The target was an excisionase family DNA binding protein from Serinibacter salmoneus.

Target sequence: MIMSAVPHETALLSEPPTPALPVLLTYTQVADYLGVHTRTVTRLVASGELTAVCLSGGTRRITESAVVEMLERAEVAR

Starting nanobody (VHH): QVQLQESGGGLVQAGGSLRLSCAASGRTSSTYTMGWFRQAPGKEREFVAAINWDDGATYDADSVKGRFAISRDNAKNTVYLQMNSLKPEDTAVYYCAALILSIRRSPLTREQYWGQGTQVTVSS

In silico complex, binder last:
């Protein structure tokens, strides 16, 4: 059972747990995590493969869940 | 481990202001985000505001937008919540939270820490 901190890979099957601070990553942070250039992240967002959100003031960010979901789709498609 | 110590709560009349502080100690060099939640009696703990450690981007809940401002002092590992135009419905225990995120690990790992809370009471 997920009680306080939620591991992403072990079973977020039904209910979100305790409230969490938002995890919103810059394009650069995502590029660093994936080992790619930032223009690759921009391309993934433009293609819809990676979902970005727009904050107040026009700043764009990528949710942690969007990165995890993209990676999970790539893994399943093998 | 990260320890969080809130201060600055108290009793204030509606329309007034308070400034909350949250000092972080311990292994704070990898703190990713700090912020505030609040919990009124009988209600769920709700997000108020957060600030990203790396670039200072801020996030506000709609209920406090324009009235509260979050800021930080990196040298002191401290975040502040400036609360203006306070209303009785802002009455709650305010909790500081810190999120440590390891971006370089697969999967992403995160640990979130809480302070003990500070009471804010807004009288009409």
């Amino acid at each position: 059972m997920i009680m306080s901190a939620v591991p992403h890979e072990t079973a977020l099957l039904s209910e979100p747990p305790t409230p969490a601070l938002p995890v919103l990553l810059t394009y650069t942070q995502v590029a660093d995590y994936l080992g790619v250039h930032t223009r690759t992240v921009t391309r993934l967002v433009a293609s819809g493969e990676l979902t970005a959100v727009c904050l107040s003031g026009g700043t764009r960010r990528i949710t942690e869940s969007a990165v995890v979901e993209m990676l999970e789709r790539a893994e399943v498609a093998r | 481990q990260v320890q969080l110590q809130e201060s600055g709560g108290g009793l204030v009349q509606a329309g007034g202001s308070l400034r909350l502080s949250c000092a972080a100690s311990g292994r704070t060099s990898s703190t990713y985000t700090m912020g505030w939640f609040r919990q009124a009696p009988g209600k769920e703990r709700e997000f108020v505001a957060a600030i990203n450690w790396d670039d200072g981007a801020t996030y506000d809940a709609d209920s406090v937008k324009g009235r509260f401002a979050i800021s930080r002092d990196n040298a002191k590992n401290t975040v502040y919540l400036q609360m203006n135009s306070l209303k009785p419905e802002d009455t709650a225990v305010y909790y500081c939270a810190a999120l440590i995120l390891s971006i370089r690990r697969s999967p992403l790992t995160r640990e979130q820490y809480w302070g003990q809370g500070t009471q804010v009471t807004v009288s009409s």

All structures and outcomes described here were computed, and none was verified by measurement.

## Round 1: Tyr32 and Gly35

When p.Tyr32Leu/p.Gly35Glu (numbered sequentially along the chain) was applied to the starting nanobody, the first baseline, binding was predicted to weaken. These CDR1 substitutions removed an aromatic ring and put an acid where there had been no side chain. Neither design could be placed reliably on the target, so contacts did not explain the decline, and the pair was dropped.

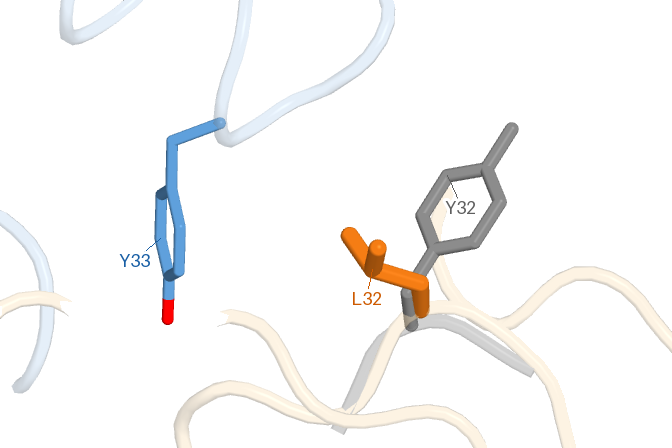
p.Tyr32Leu near target Tyr33, with the earlier binder overlaid on the new pose, the old side chain gray, the new one orange and the target blue. In every panel, a dashed line is a polar contact in that particular model; some don't hold up in repeat predictions, and the text doesn't count them.

## Round 2: Met34 and Asp54

In the p.Met34Ile/p.Asp54Thr variant, the modelled interaction was about the same. Neither the branched isoleucine in CDR1 nor the uncharged threonine in CDR2 made lasting contact with the target. The starting design remained the baseline.

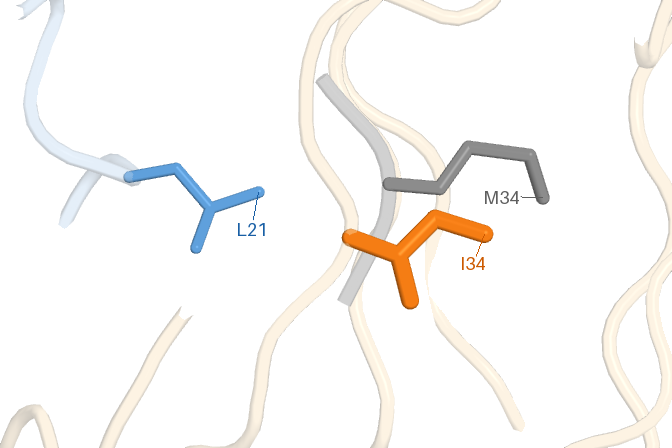
p.Met34Ile with target Leu21.

## Round 3: Pro107 and Gln112

Once p.Pro107Arg/p.Gln112Ile was in the sequence, predicted affinity was lower. CDR3 had traded a rigid proline for a flexible cation and a polar amide for a hydrocarbon. With no dependable binding mode before or after, the cause was unclear, and both substitutions were discarded.

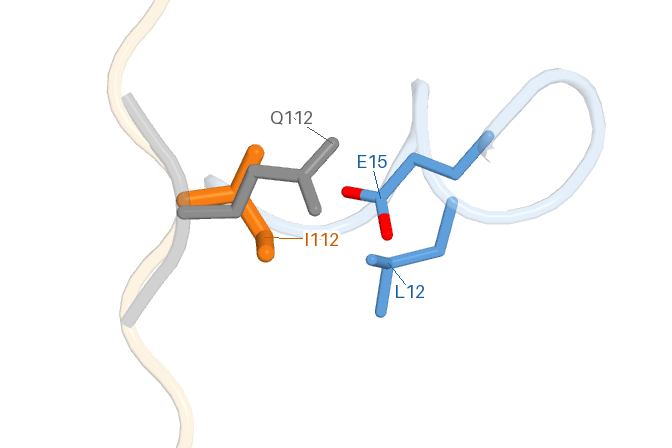
p.Gln112Ile with target Leu12 and Glu15, the earlier binder overlaid on the new pose.

## Round 4: Ala50, Tyr59 and Leu99

Against the baseline, p.Ala50Gly/p.Tyr59Phe/p.Leu99Val was computed to be roughly equivalent. Each substitution trimmed a side chain, removing a methyl and a hydroxyl in CDR2 and shortening a leucine in CDR3. The nanobody's position stayed uncertain, and none was kept.

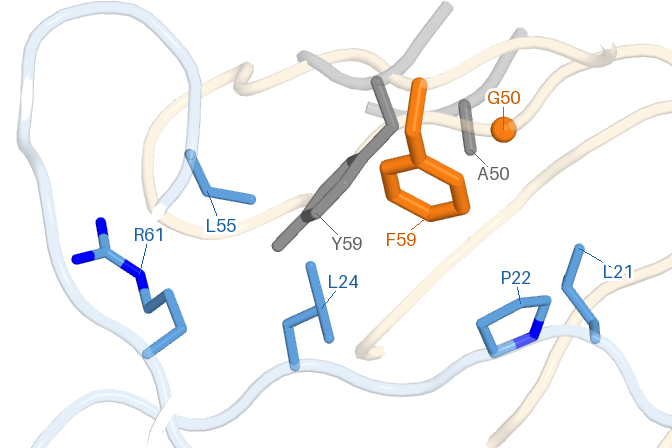
p.Ala50Gly/p.Tyr59Phe with target Leu21, Pro22, Leu24, Leu55 and Arg61.

## Round 5: Tyr32, Tyr59 and Leu108

With p.Tyr32Glu/p.Tyr59Thr/p.Leu108Met applied, binding was expected to persist largely unchanged. Unlike the baseline, this variant showed definable contacts: Glu32 in CDR1 hydrogen-bonded to target Gln29, Thr59 in CDR2 grazed target Leu24, and Met108 in CDR3 rested against target Glu64. They brought no net advantage, so the baseline stood.

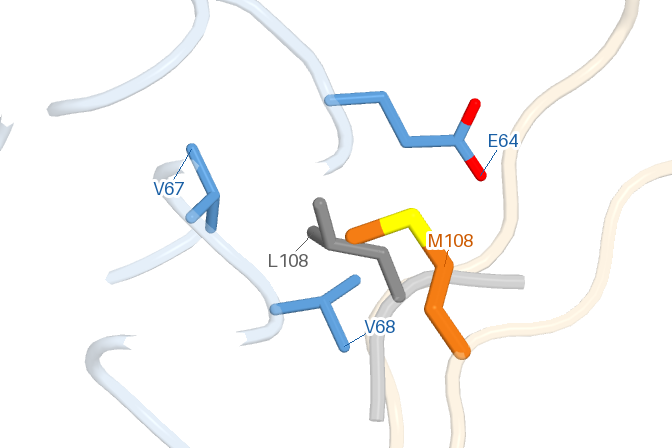
p.Leu108Met with target Glu64, Val67 and Val68, the earlier binder overlaid on the new pose.

## Round 6: Tyr32

In the p.Tyr32Glu variant, the predicted interaction stayed near the baseline level. On its own the glutamate gave no reliable placement, suggesting that its hydrogen bond in round 5 had depended on the accompanying substitutions. Tyr32 was retained.

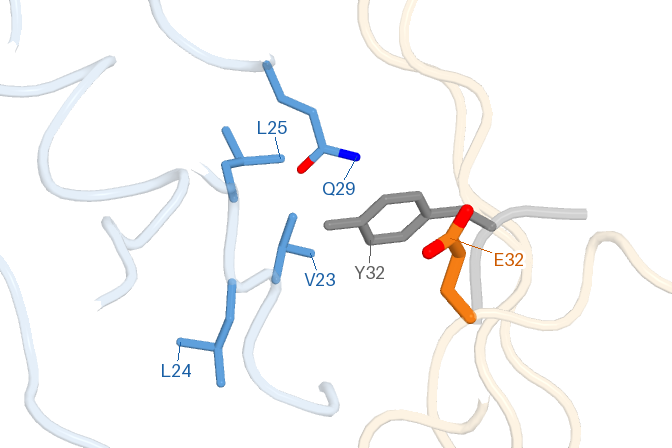
p.Tyr32Glu with target Val23, Leu24, Leu25 and Gln29.

## Round 7: Gln112

Once p.Gln112Pro was introduced, computed affinity fell. Proline removed both the side-chain amide and the backbone NH at this CDR3 position, and either might have mattered, but the complex was too uncertain to tell. The substitution was rejected.

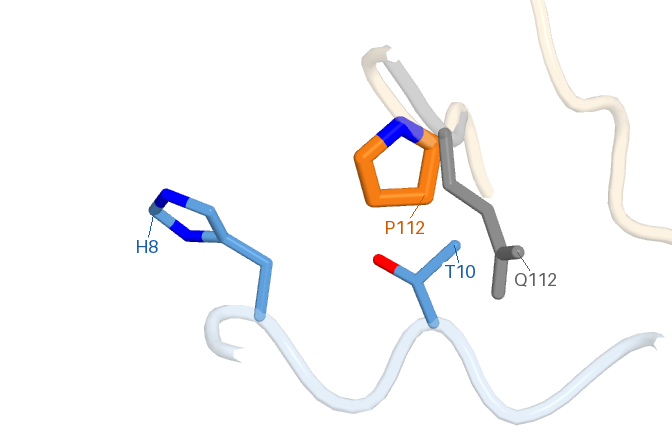
p.Gln112Pro with target His8 and Thr10, the earlier binder overlaid on the new pose.

## Round 8: Asn52

Compared with the baseline, p.Asn52Glu was predicted to bind far more strongly. With asparagine at this CDR2 position, the nanobody had no settled binding mode. Glu52 lay against target Arg61 and formed a salt bridge with it.

Glutamate is one carbon longer than asparagine and negatively charged, so it plausibly supplied both the reach and the attraction to anchor the loop on the arginine. Because it came alone, the gain could be assigned to it. This variant became the baseline.

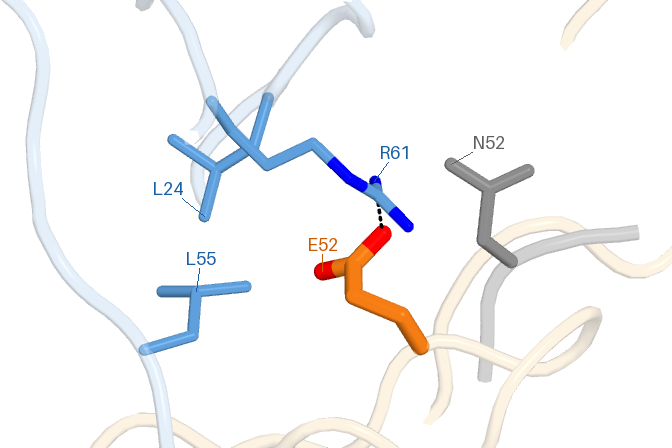
p.Asn52Glu with target Leu24, Leu55 and Arg61.

## Round 9: Thr109

When p.Thr109Pro was applied, modelled binding weakened. Neither residue at this CDR3 position consistently touched the target, yet binder Glu52 lost its packing and salt bridge with target Arg61, and binder Ile103 left target Gln29. Proline's restricted backbone may have reshaped the loop and shifted the whole nanobody. Thr109 stayed.

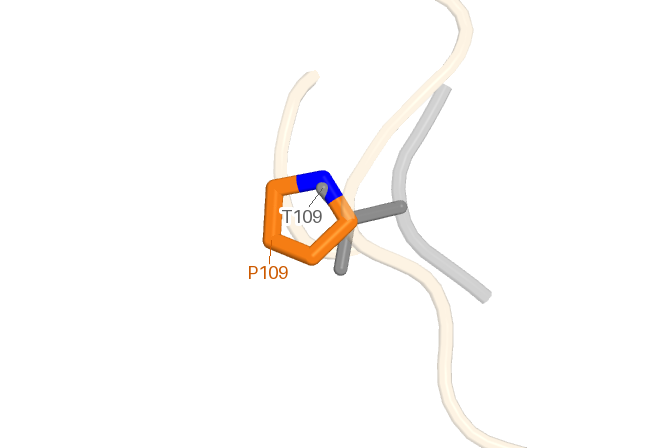
p.Thr109Pro, with no target residue near enough to draw.

## Round 10: Thr31, Ser106 and Pro107

In the p.Thr31Ile/p.Ser106Gly/p.Pro107Ser variant, the predicted interaction was strengthened. In CDR3, Ser106 had leaned on target Tyr33, whereas Gly106 made a backbone-to-backbone hydrogen bond with it. Ser107 brushed the same tyrosine, where Pro107 had made no regular contact, and position 31 in CDR1 remained unengaged.

New packing also appeared between binder Ile103 and target Tyr33, binder Arg105 and target Gly35, and binder Leu108 and target Val23. Adding glycine and removing proline probably freed the loop to settle closer, although no substitution was isolated. All three entered the baseline.

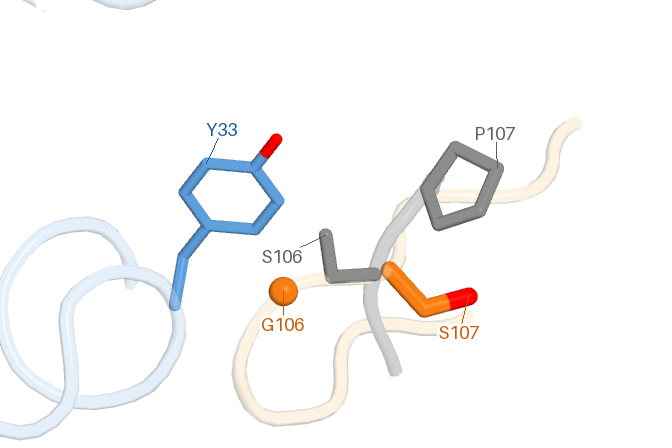
p.Ser106Gly/p.Pro107Ser with target Tyr33, the earlier binder overlaid on the new pose.

## Round 11: Ala97

With p.Ala97Pro in the sequence, expected affinity was essentially unchanged. At the base of CDR3, alanine and proline both sat against target Leu21, which seemed to accept either small nonpolar partner. The baseline kept alanine.

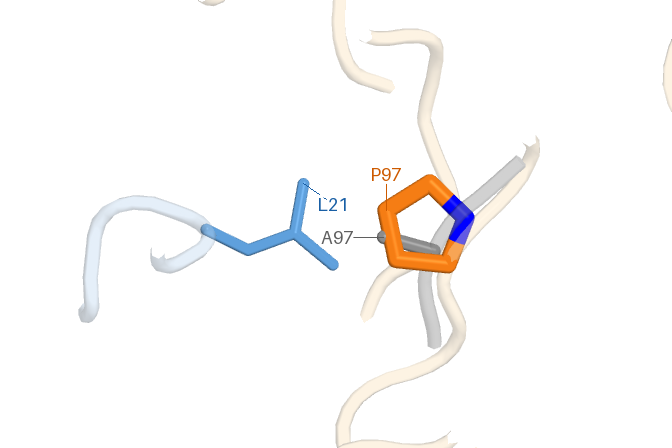
p.Ala97Pro with target Leu21.

## Round 12: Asp55, Arg105 and Leu108

Set against the baseline, p.Asp55Gln/p.Arg105Phe/p.Leu108Ile was about equal in predicted binding. In CDR2, Asp55 had formed a salt bridge with target Arg61, which neutral Gln55 only skimmed. In CDR3, Phe105 kept the arginine's contact with target Gly35 and added target Leu34, while Ile108 held target Tyr33 and Glu64 but lost Val23 and Leu25.

Binder Thr33 also left target Leu21, and binder Asp54 lost its salt bridge to target Arg61. The phenyl ring may have offset these losses, or they may have mattered little. The set was not adopted.

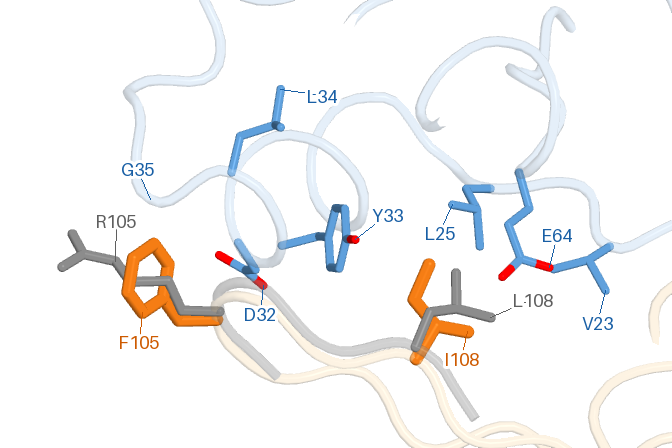
p.Arg105Phe/p.Leu108Ile with target Val23, Leu25, Tyr33, Leu34, Gly35 and Glu64.

## Round 13: Gly106

When p.Gly106Glu was applied, computed binding held steady. Glu106 made the same main-chain hydrogen bond to target Tyr33, a contact that needs no particular side chain. Glycine's special flexibility therefore appeared unnecessary here, tempering the reading of round 10. Gly106 remained in the baseline.

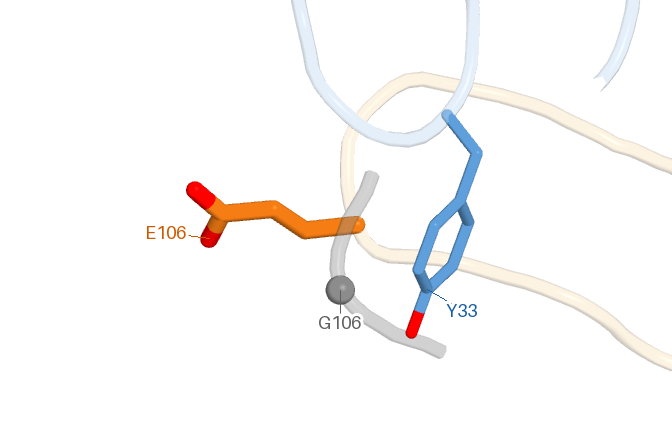
p.Gly106Glu with target Tyr33.

## Round 14: Tyr59 and Ser107

In the p.Tyr59Val/p.Ser107Met variant, the modelled interaction was weakened. Tyr59 in CDR2 had spanned target Pro22, Leu24 and Leu55, but valine reached only Leu55. Met107, like the serine, scarcely met target Tyr33, and the salt bridge from binder Asp54 to target Arg61 disappeared. Poorer coverage of the hydrophobic patch was the likeliest cause, though the substitutions were not separated. Neither was kept.

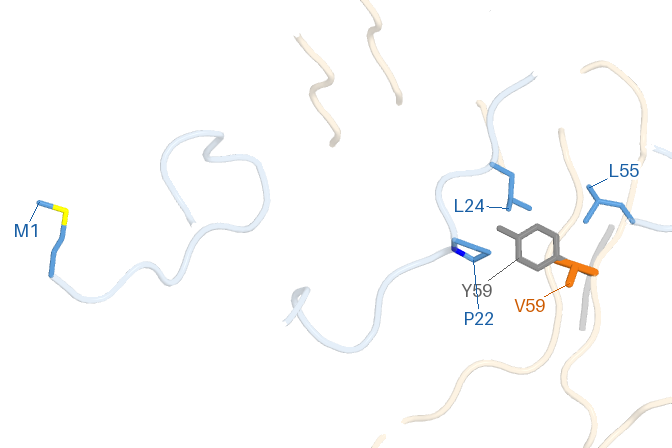
p.Tyr59Val with target Met1, Pro22, Leu24 and Leu55.

## Round 15: Ile103 and Arg105

Once p.Ile103His/p.Arg105Tyr was in place, predicted affinity dropped. Ile103 had packed against target Gln29 and Tyr33, and Arg105 against target Gly35, but neither new ring found a stable contact. Binder Gly106 also lost its hydrogen bond to target Tyr33, and binder Leu108 parted from target Val23 and Tyr33. This stretch of CDR3 seemed to have lifted off the target helix, and the pair was discarded.

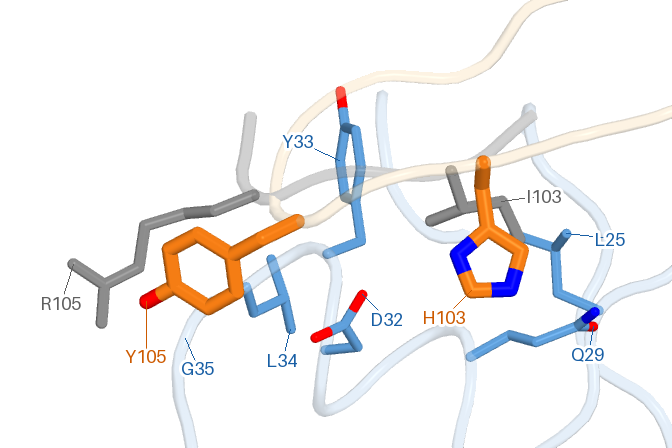
p.Ile103His/p.Arg105Tyr with target Gln29, Asp32, Tyr33 and Gly35.

## Round 16: Thr58

Relative to the baseline, p.Thr58Gly was predicted to be equivalent. The threonine's side-chain hydrogen bond to target Ser56 vanished, while the bonds from the CDR2 backbone to that serine survived. The main chain apparently did most of the work at this position. The baseline was left as it was.

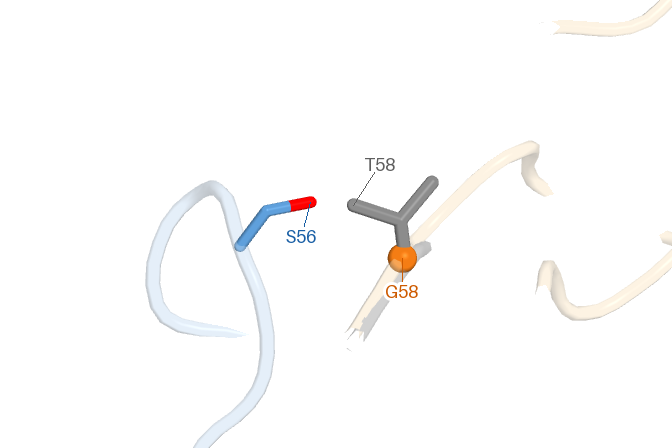
p.Thr58Gly with target Ser56.

## Round 17: Trp53 and Ile103

When p.Trp53Ile/p.Ile103Val was applied, binding was predicted to strengthen. Position 53 in CDR2 had no persistent contact before or after, and Val103 in CDR3 met target Gln29 and Tyr33 as isoleucine had. Binder Asp54 lost its salt bridge to target Arg61, which suggested that this bridge was dispensable. The contacts did not explain the gain, and both substitutions were carried forward together.

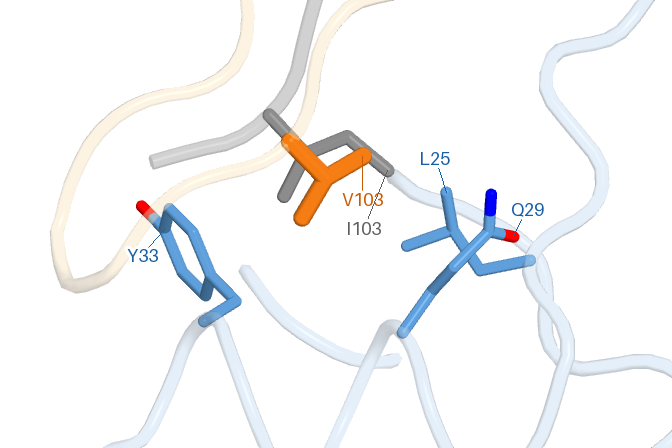
p.Ile103Val with target Leu25, Gln29 and Tyr33.

## Round 18: Leu99 and Gln112

In the p.Leu99Phe/p.Gln112Val variant, the computed interaction was greatly weakened. In CDR3, Leu99 had packed against target Leu21, while Gln112 had rested on target Ala20 and hydrogen-bonded to the target backbone at Pro19 and Leu21. The variant could no longer be positioned reliably. Valine's side chain cannot make those bonds, and phenylalanine may have crowded target Leu21, so either could have been responsible. Both were rejected.

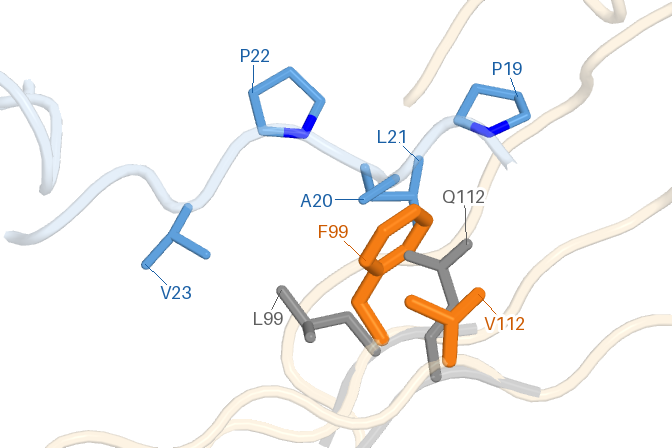
p.Leu99Phe/p.Gln112Val with target Pro19 through Val23, the variant overlaid on the earlier design's pose.

## The resulting design

The best design was the round 17 variant, which differed from the start by p.Thr31Ile/p.Asn52Glu/p.Trp53Ile/p.Ile103Val/p.Ser106Gly/p.Pro107Ser. Its predicted binding was far better than that of the starting nanobody, and its interface was modelled with moderate confidence.

Final sequence: QVQLQESGGGLVQAGGSLRLSCAASGRTSSIYTMGWFRQAPGKEREFVAAIEIDDGATYDADSVKGRFAISRDNAKNTVYLQMNSLKPEDTAVYYCAALILSVRRGSLTREQYWGQGTQVTVSS

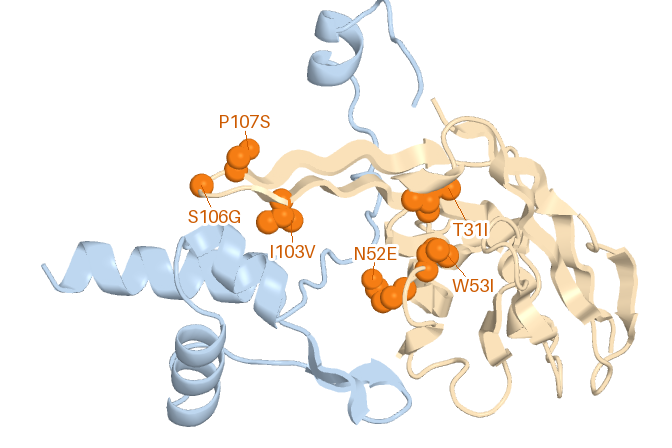
The whole final complex, with the target pale blue, the binder pale orange and side chains that differ from the start as orange spheres.

## What the predictions favored

The clearest preference was for an acid facing target Arg61. Binder Glu52 gave the only large gain, and in the final complex binder Asp55 also formed a salt bridge there, while binder Tyr32 hydrogen-bonded to that arginine and to target Gln29. Nearby, target Pro22, Leu24 and Leu55 appeared to suit a broad aromatic side chain such as binder Tyr59.

Along the target loop from Pro19 to Val23, the predictions favored a largely nonpolar surface. Binder Thr33, Ala97 and Leu99 gathered around target Leu21, and binder Leu101 and framework residues Phe37, Arg45, Phe47 and Trp114 extended the cover. Binder Gln112 supplied an amide for the loop's backbone.

Against the target helix at Gln29 and Tyr33, they favored a compact aliphatic residue at binder position 103, with Leu108 spanning target Val23, Leu25, Tyr33 and Glu64, and binder Arg110 pairing with that glutamate. Binder positions 58 and 106 bonded through their backbones and tolerated the side-chain changes tried.

The predictions disfavored proline at binder positions 109 and 112, and every variant that replaced Gln112 fared worse. With less certainty, because these substitutions came in pairs, they also argued against valine at binder position 59, phenylalanine at 99, and histidine at 103 together with tyrosine at 105.